# Fitting a minibinder to a charged, aromatic patch

The surface this binder covers is mostly helical, with a run of glutamates beside aromatic side chains and several arginines. It belongs to an aminoglycoside phosphotransferase domain-containing protein from Solimonas.

Target sequence: MLQPADIRREWPRIAAQVAAILQGDEETPEEVYAECRFGRAQLYRSADGFVVLKKYPREDTGRPELLLWLAHGEGGRDLLRQYQPQLIDIARAVGAATLAFRSRRRGFERLLDERWQLRAVEYQLKI

Starting minibinder, 94 residues: MELKDLSAEDLLKEFKKVVQDADDDDPSSRDYRRKIGRLMIEADKYGIDDFESLEFLEAFAKQYKSYLENNGSNNPEALAIYKDLKKRIEARKK

Computed backbone of the complex, before any changes:
């Protein structure tokens, strides 16, 4: 089960893992810390790893959304699949209209049930 | 220059400076959040919770309000943050 955790207590242990997840992204570990300390994001921990969830209004609709912002599974475990029922319960409890995630993994959609919908695909060209 | 080398007093002064500056900075930007996060990480090592105080909440709210009035009318995240800050400020006033 995922349990709420205090980013202050966990940070010495997870900071390197957060940095590794964010490698190549514009987002930084310090931003994750600030969002948790402000209460806009929440760290959850289990025996299998950790996730960071963030609720915010979508830029396109203004409707509340719960984002699975970061996920780190011990041994490469897929925490989204493992904890999806609990993540849905959390989304309902905080009044989110949608639960979302972003992934660079290929073929991930084959692991998702039919309730998931593709919202965006992003391409880049390096200069 | 490095935050880790500052005394607790100097760190708090730097935190107040970043939050209370009158500039037109976008407080929802990644640069601003990175600065705040660095300050929070170091402040938490000292056990400094002053940024949760009413004084700091009001400073944060003023900064978001100024941004929204000047630049951010179509920034729903900044507006939501401002509304939440006002809610927290009201809860702290008794």
């Amino acid at each position: 089960m995922l349990q709420p955790a205090d980013i202050r207590r966990e940070w010495p242990r997870i900071a390197a893992q957060v940095a590794a997840i964010l490698q190549g992204d514009e987002e930084t570990p310090e931003e994750v810390y600030a969002e948790c300390r402000f209460g806009r994001a929440q760290l959850y921990r289990s025996a299998d790893g950790f996730v960071v969830l963030k609720k915010y209004p979508r830029e396109d609709t203004g409707r509340p959304e719960l984002l699975l912002w970061l996920a780190h599974g011990e041994g490469g475990r897929d925490l989204l699949r493992q904890y999806q029922p609990q993540l849905i319960d959390i989304a309902r409890a905080v009044g989110a209209a949608t639960l979302a995630f972003r992934s660079r993994r290929r073929g991930f959609e084959r692991l998702l049930d039919e309730r998931w919908q593709l919202r965006a695909v992003e391409y880049q060209l390096k200069i | 220059m490095e935050l880790k080398d500052l005394s607790a007093e100097d760190l708090l002064k730097e935190f107040k400076k970043v939050v209370q500056d009158a500039d037109d900075d976008d407080p929802s930007s990644r640069d601003y959040r990175r600065k705040i996060g660095r300050l929070m990480i170091e402040a938490d090592k000292y056990g400094i919770d002053d940024f949760e105080s009413l004084e700091f909440l009001e400073a944060f709210a003023k900064q978001y309000k100024s941004y929204l009035e000047n630049n951010g009318s179509n920034n729903p995240e900044a507006l939501a943050i401002y509304k939440d800050l006002k809610k927290r400020i009201e809860a702290r006033k008794k």

Nothing here is measured in the lab; structures and binding effects are all computational predictions. Each variant is built on, and compared with, the template, meaning the best design so far.

## M40V+I41W

What happens to binding with M40V+I41W?

Prediction: It weakens, so the starting design remains the template.

Both positions lie on binder helix 2. Val40 keeps methionine's contacts with target Tyr33, Arg37 and Phe38 but misses Ala34. Trp41 still meets target Trp11 and Tyr33 but loses Glu30. Moving bulk between these neighbours may spoil the fit.

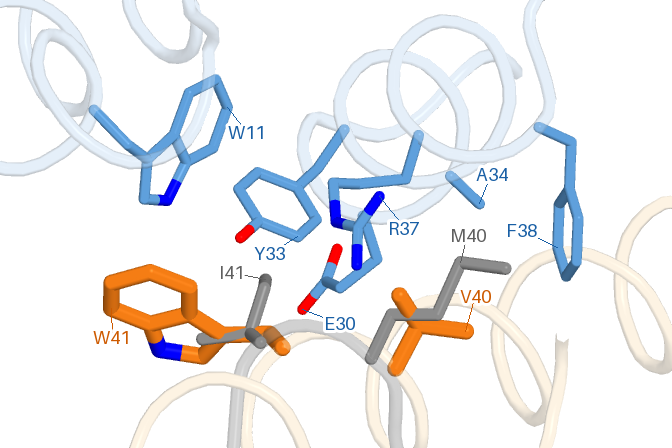
M40V+I41W, with old side chains in gray, new ones in orange, and target residues including Trp11, Tyr33 and Phe38 in blue. Here and below, any dashes link polar atoms that lie close in one sampled model; the text follows the consensus of the predictions, so the two can differ.

## M40F+Y46M+F51L

Does M40F+Y46M+F51L damage the interface?

Prediction: Yes, binding likely suffers badly.

Binder Phe40 loses target Ala34, and in the following loop Leu51 only grazes target Arg37, where phenylalanine had rested. Binder position 46 makes no lasting contact either way, while helix 4 loses target Pro57. The blame cannot be assigned to one substitution.

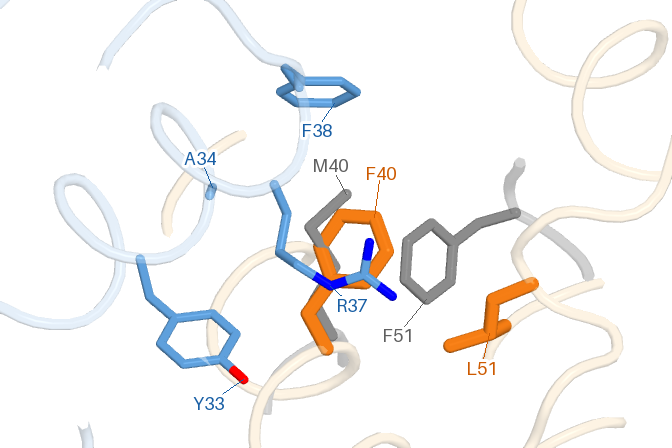
M40F and F51L beside target Tyr33, Ala34, Arg37 and Phe38.

## R33K+R38G+I81Q

Imagine the template with R33K+R38G+I81Q. How would its affinity compare?

Prediction: It is comparable, and the template stays.

On helix 2, Lys33 preserves arginine's salt bridge to target Glu35, while Gly38 gives up most contact with target Glu30. On helix 4, Gln81 replaces packing against target Arg40 with a hydrogen bond and reaches target Phe38. Gains and losses may cancel.

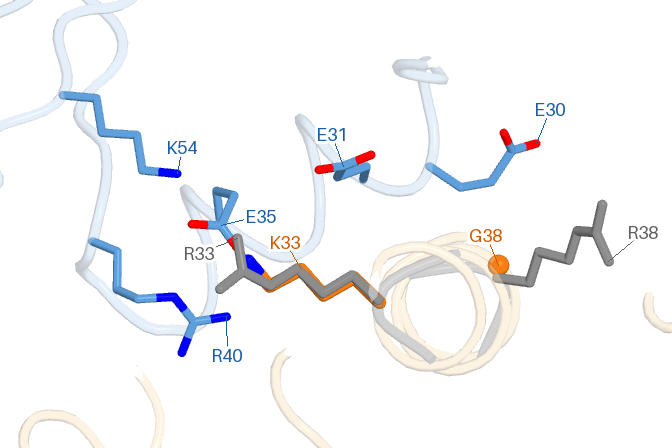
R33K and R38G with target Glu30, Glu31 and Glu35.

## R34I+D49A+E77K

What does R34I+D49A+E77K do to binding?

Prediction: Binding gets much weaker.

Ile34 on helix 2 keeps target Thr28 and adds Glu30. However, the loop's Asp49 had paired with target Arg37, and helix 4's Glu77 with target Lys54, and both salt bridges vanish. Removing acids that face basic residues plausibly costs more than new bridges elsewhere repay.

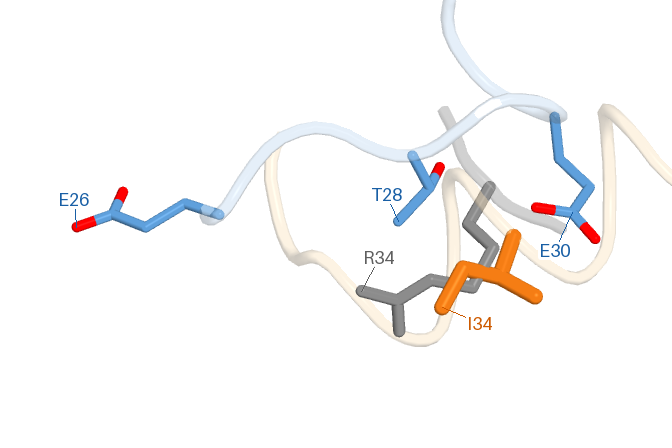
R34I near target Glu26, Thr28 and Glu30.

## R33K+M40F+I81T

Is the interface harmed by R33K+M40F+I81T?

Prediction: No, binding likely benefits, and this becomes the template.

Lys33 holds the bridge to target Glu35, Phe40 sets a ring against target Tyr33, Arg37 and Phe38, and Thr81 hydrogen-bonds to target Arg40. Binder Arg34 gains a bridge to target Glu31 and binder Tyr64 reaches target Phe38, though the bridge to target Lys54 goes. R33K and M40F both appear in earlier variants that bring no gain, so the combination seems to matter.

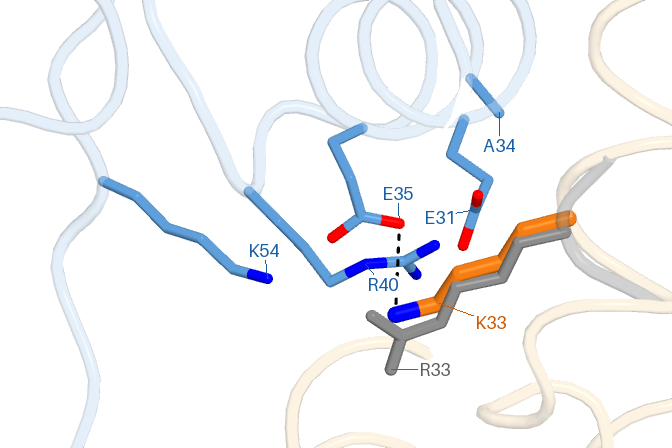
R33K among target Glu31, Glu35, Arg40 and Lys54.

## F51W+Y64D

How would affinity compare if only F51W+Y64D were added?

Prediction: It is far lower than the template's.

Tyr64, on binder helix 3, lies against target Phe38 and hydrogen-bonds to target Arg40. The shorter aspartate does neither, despite a charge that suits arginine. Trp51 finds no stable contact where phenylalanine had brushed target Arg37. Losing the tyrosine is a likely cause, though it is not tested alone.

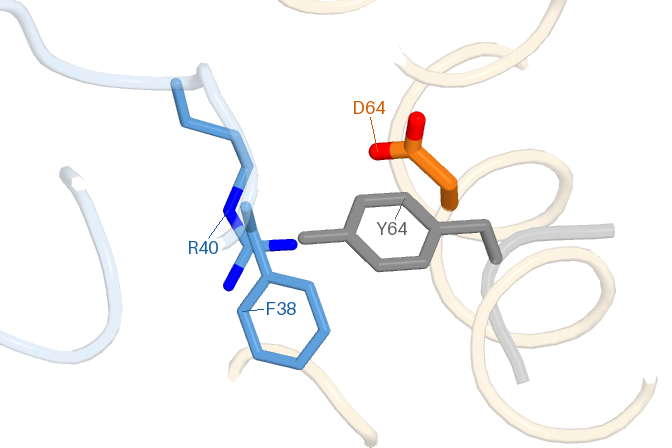
Y64D beside target Phe38 and Arg40, with the old binder overlaid on the new pose.

## K33T+I36V+D84S

What happens if we go with K33T+I36V+D84S?

Prediction: Binding weakens sharply.

Thr33 still touches target Glu31 and Glu35 but cannot form lysine's salt bridge. Val36 on helix 2 keeps target Phe38, which position 84 on helix 4 skims before and after. Binder Glu77 also loses its bridge to target Arg40, so broken charge pairs may explain the drop.

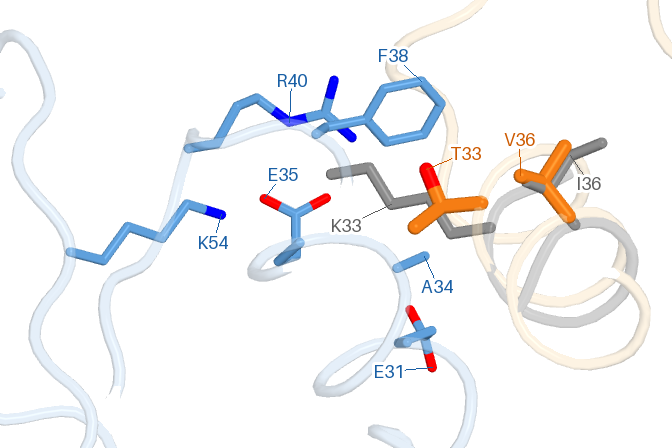
K33T and I36V with target Glu31, Glu35 and Phe38.

## G37E+F51W+F60I

Would G37E+F51W+F60I damage the interface?

Prediction: Yes, binding likely suffers severely.

This variant cannot be placed reliably on the target, so its contacts are unknown. In the template, helix 2's Gly37 sits near target Glu30, Tyr33 and Ala34, where a glutamate could bring crowding and repulsion. Binder Phe60 on helix 3 and Phe51 also give up their rings near target Phe38 and Arg37.

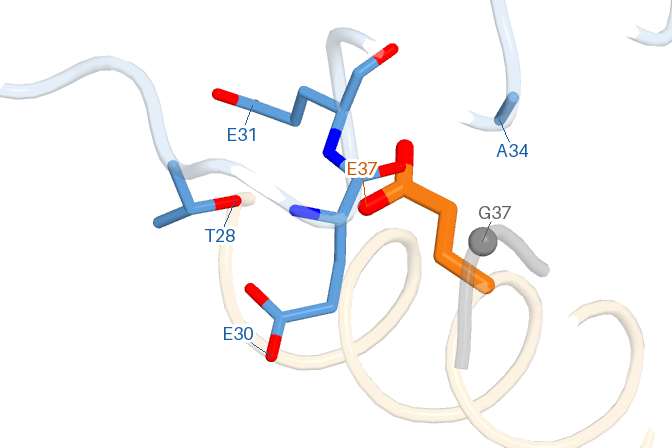
G37E with target Thr28, Glu30, Glu31 and Ala34.

## R34N+I41L+D44R

Picture the template carrying R34N+I41L+D44R. Where would its affinity stand?

Prediction: It is roughly unchanged, and the template stays.

Asn34 trades a salt bridge with target Glu31 for a hydrogen bond to target Thr28. Leu41 covers the same residues as isoleucine. On helix 2, Arg44 drops aspartate's bridge to target Arg37 but bonds to the backbone of target Arg8. These exchanges appear to balance.

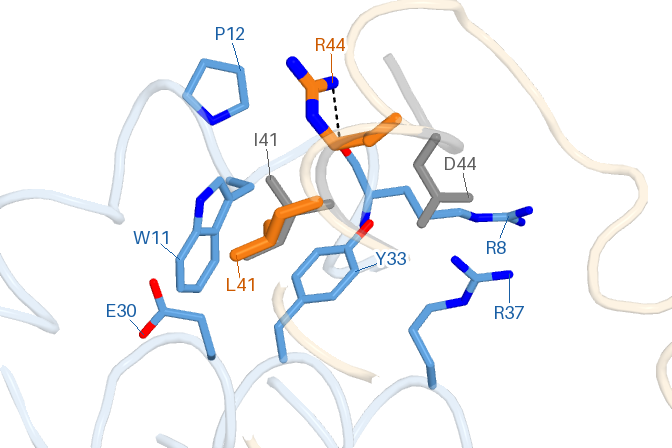
D44R and I41L near target Arg8, Trp11, Tyr33 and Arg37.

## D44R+D50V

How does binding respond to D44R+D50V?

Prediction: It improves, and both substitutions join the template.

Arg44 leaves target Tyr33 and Arg37 to lie along target Arg8 and Pro12, hydrogen-bonding to the former's backbone. Loop position 50 has no persistent contact as either residue. Nearby, binder Asp49 gains a bridge to target Arg37 and binder Phe51 reaches target Phe38. Removing two acids may help the loop settle.

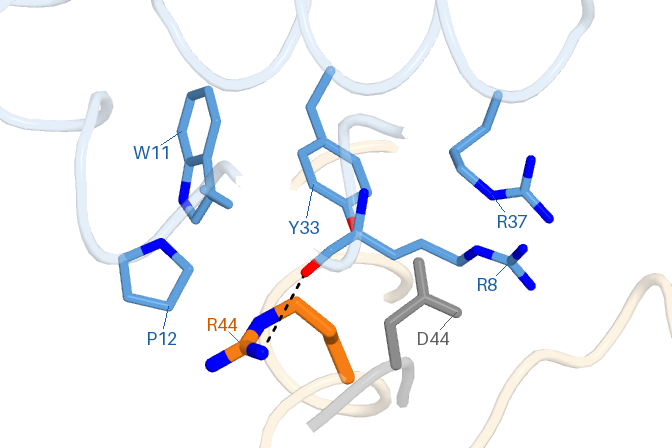
D44R beside target Arg8, Pro12, Tyr33 and Arg37.

## R44D+F51L

Does R44D+F51L hurt the interface?

Prediction: No, binding likely holds, though the template is kept.

Asp44 gives up the backbone bond to target Arg8 and recovers its links to target Tyr33 and Arg37. Leu51 keeps target Arg37 but loses Phe38. Binder position 44 seems to have two workable arrangements with opposite charges.

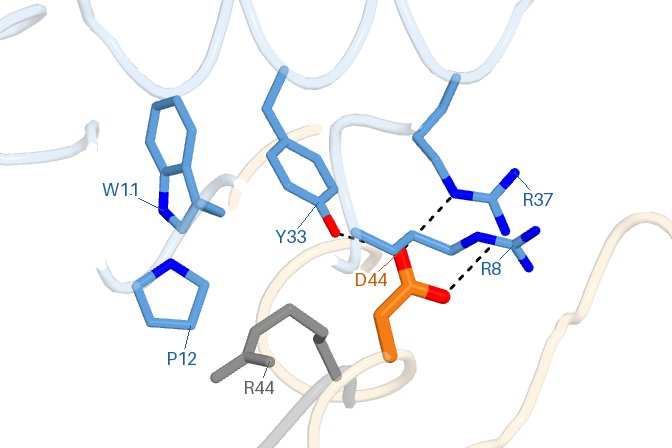
R44D with target Arg8, Pro12, Tyr33 and Arg37.

## R34E+I41S

Suppose the only difference is R34E+I41S. How would affinity compare?

Prediction: It is much lower.

Ser41 retains target Glu30 but loses isoleucine's contacts with target Trp11 and Tyr33. Glu34 exchanges packing against target Thr28 and Glu31 for a backbone hydrogen bond to the latter. Lost hydrophobic cover and an acid placed among acids could both contribute.

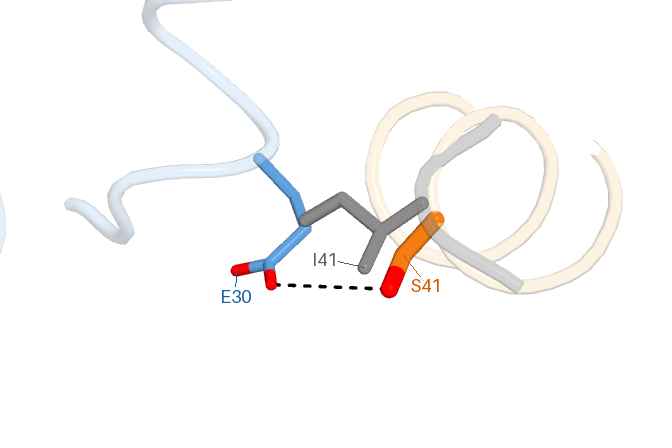
I41S near target Glu30, with the old binder overlaid on the new pose.

## R38I+R88K

What becomes of binding with R38I+R88K?

Prediction: Little changes, and the template stays.

Ile38 rests against target Glu30 as arginine did, suggesting that charge is dispensable there. Lys88 on helix 4 loses arginine's hydrogen bonds to the backbone of target Arg37 and Phe38. It also moves a positive charge away from target Arg37, which may compensate.

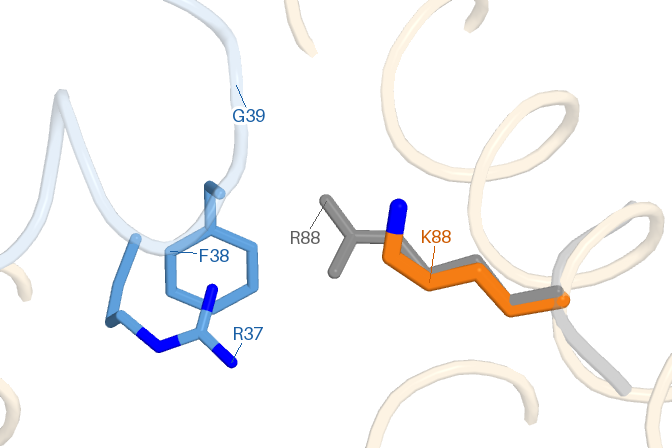
R88K beside target Arg37, Phe38 and Gly39.

## R30H+D49Y

Is R30H+D49Y damaging to the interface?

Prediction: Yes, binding likely suffers greatly.

No dependable bound arrangement emerges, leaving only the old contacts as a guide. Helix 2's Arg30 bridges target Glu26 and Glu31, while the loop's Asp49 bridges target Arg8 and Arg37. Largely neutral rings would probably sacrifice both charged anchors.

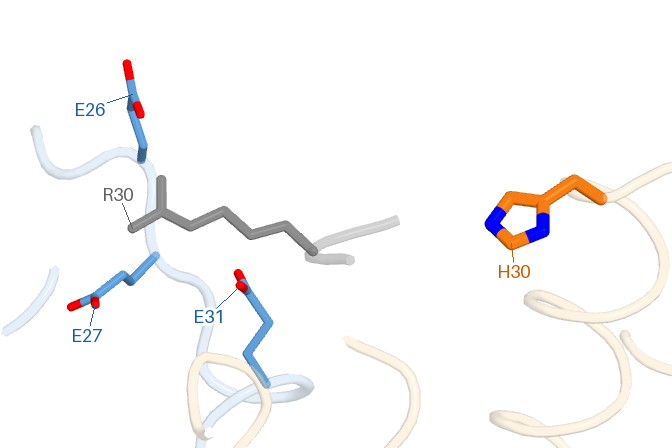
R30H near target Glu26, Glu27 and Glu31, with the variant overlaid on the template's pose.

## R44K+F51L+F60Y

Imagine adding R44K+F51L+F60Y. How would affinity compare?

Prediction: It falls far below the template's.

Lys44 touches target Arg8 but loses the backbone bond and target Pro12. Binder Leu51 and Tyr60 keep their predecessors' partners, while binder Tyr64 slips off target Phe38. These modest changes do not explain so large a drop. The new hydroxyl at position 60 might fit poorly.

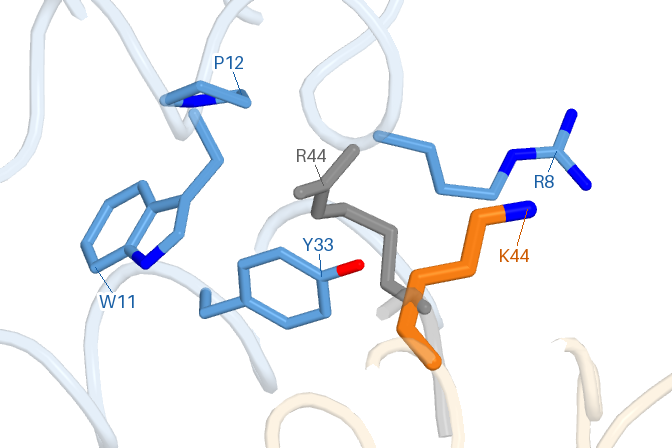
R44K with target Arg8, Trp11, Pro12 and Tyr33.

## F51Y+R88L

What happens to binding with F51Y+R88L?

Prediction: It is about the same, and the template stays.

Tyr51 keeps a ring against target Arg37 and Phe38. Leu88 abandons the bonds to their backbone, while binder Glu52 gains a bridge to target Arg37. Again, binder Arg88 looks replaceable.

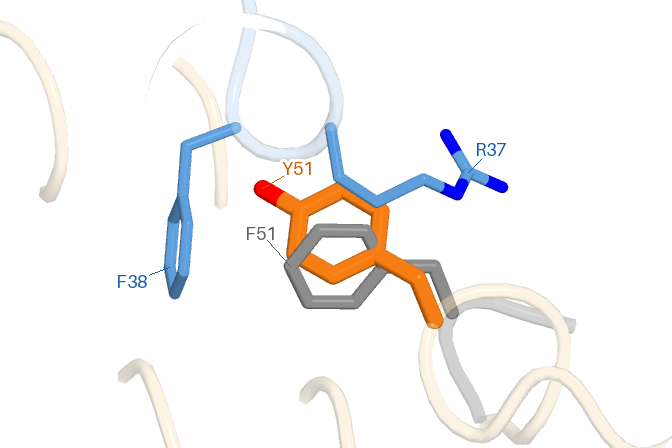
F51Y beside target Arg37 and Phe38.

## R44H+D84E

Would R44H+D84E harm the interface?

Prediction: No, binding likely holds, and the template is kept.

His44 touches target Arg8 without the backbone bond or the contact with target Pro12. Glu84, like aspartate, only skims target Phe38. Histidine loses the same contacts as lysine, which suggests that those losses alone do not explain the lysine variant's drop.

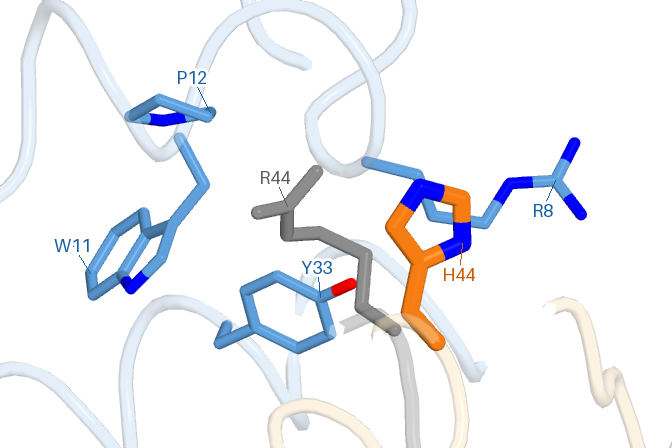
R44H near target Arg8, Trp11, Pro12 and Tyr33.

## R33K+M40F+D44R+D50V+I81T

The best design combines R33K+M40F+I81T with D44R+D50V. It is predicted to bind far better than the start, with a confidently modelled interface.

Final sequence: MELKDLSAEDLLKEFKKVVQDADDDDPSSRDYKRKIGRLFIEARKYGIDVFESLEFLEAFAKQYKSYLENNGSNNPEALATYKDLKKRIEARKK

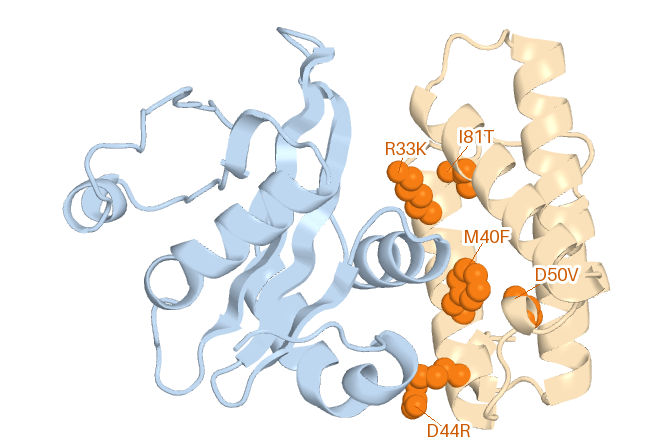
The final complex, with the target in pale blue, the binder in pale orange and side chains that differ from the start as orange spheres.

## What this target wants

Every variant changes several residues, so preferences at single positions are inferences.

The predictions favor hydrophobic cover for the target's aromatics. That means isoleucine or leucine at binder position 41, against target Trp11 and Tyr33, and binder Phe40, Phe51, Phe60 and Tyr64 around target Phe38. Tyrosine also serves at position 51.

Around this core, they favor complementary charges. Binder Arg30 and a lysine or arginine at 33 face target Glu26, Glu31 and Glu35. Binder Asp49 pairs with target Arg8 and Arg37, and binder Glu77 with target Arg40, which also hydrogen-bonds to binder Thr81. Binder positions 38, 44 and 88 allow more variety.

The predictions argue against stripping those charge pairs, putting acids at binder positions 34, 37 or 64, using serine or tryptophan at 41 or tryptophan at 51, and replacing Phe60.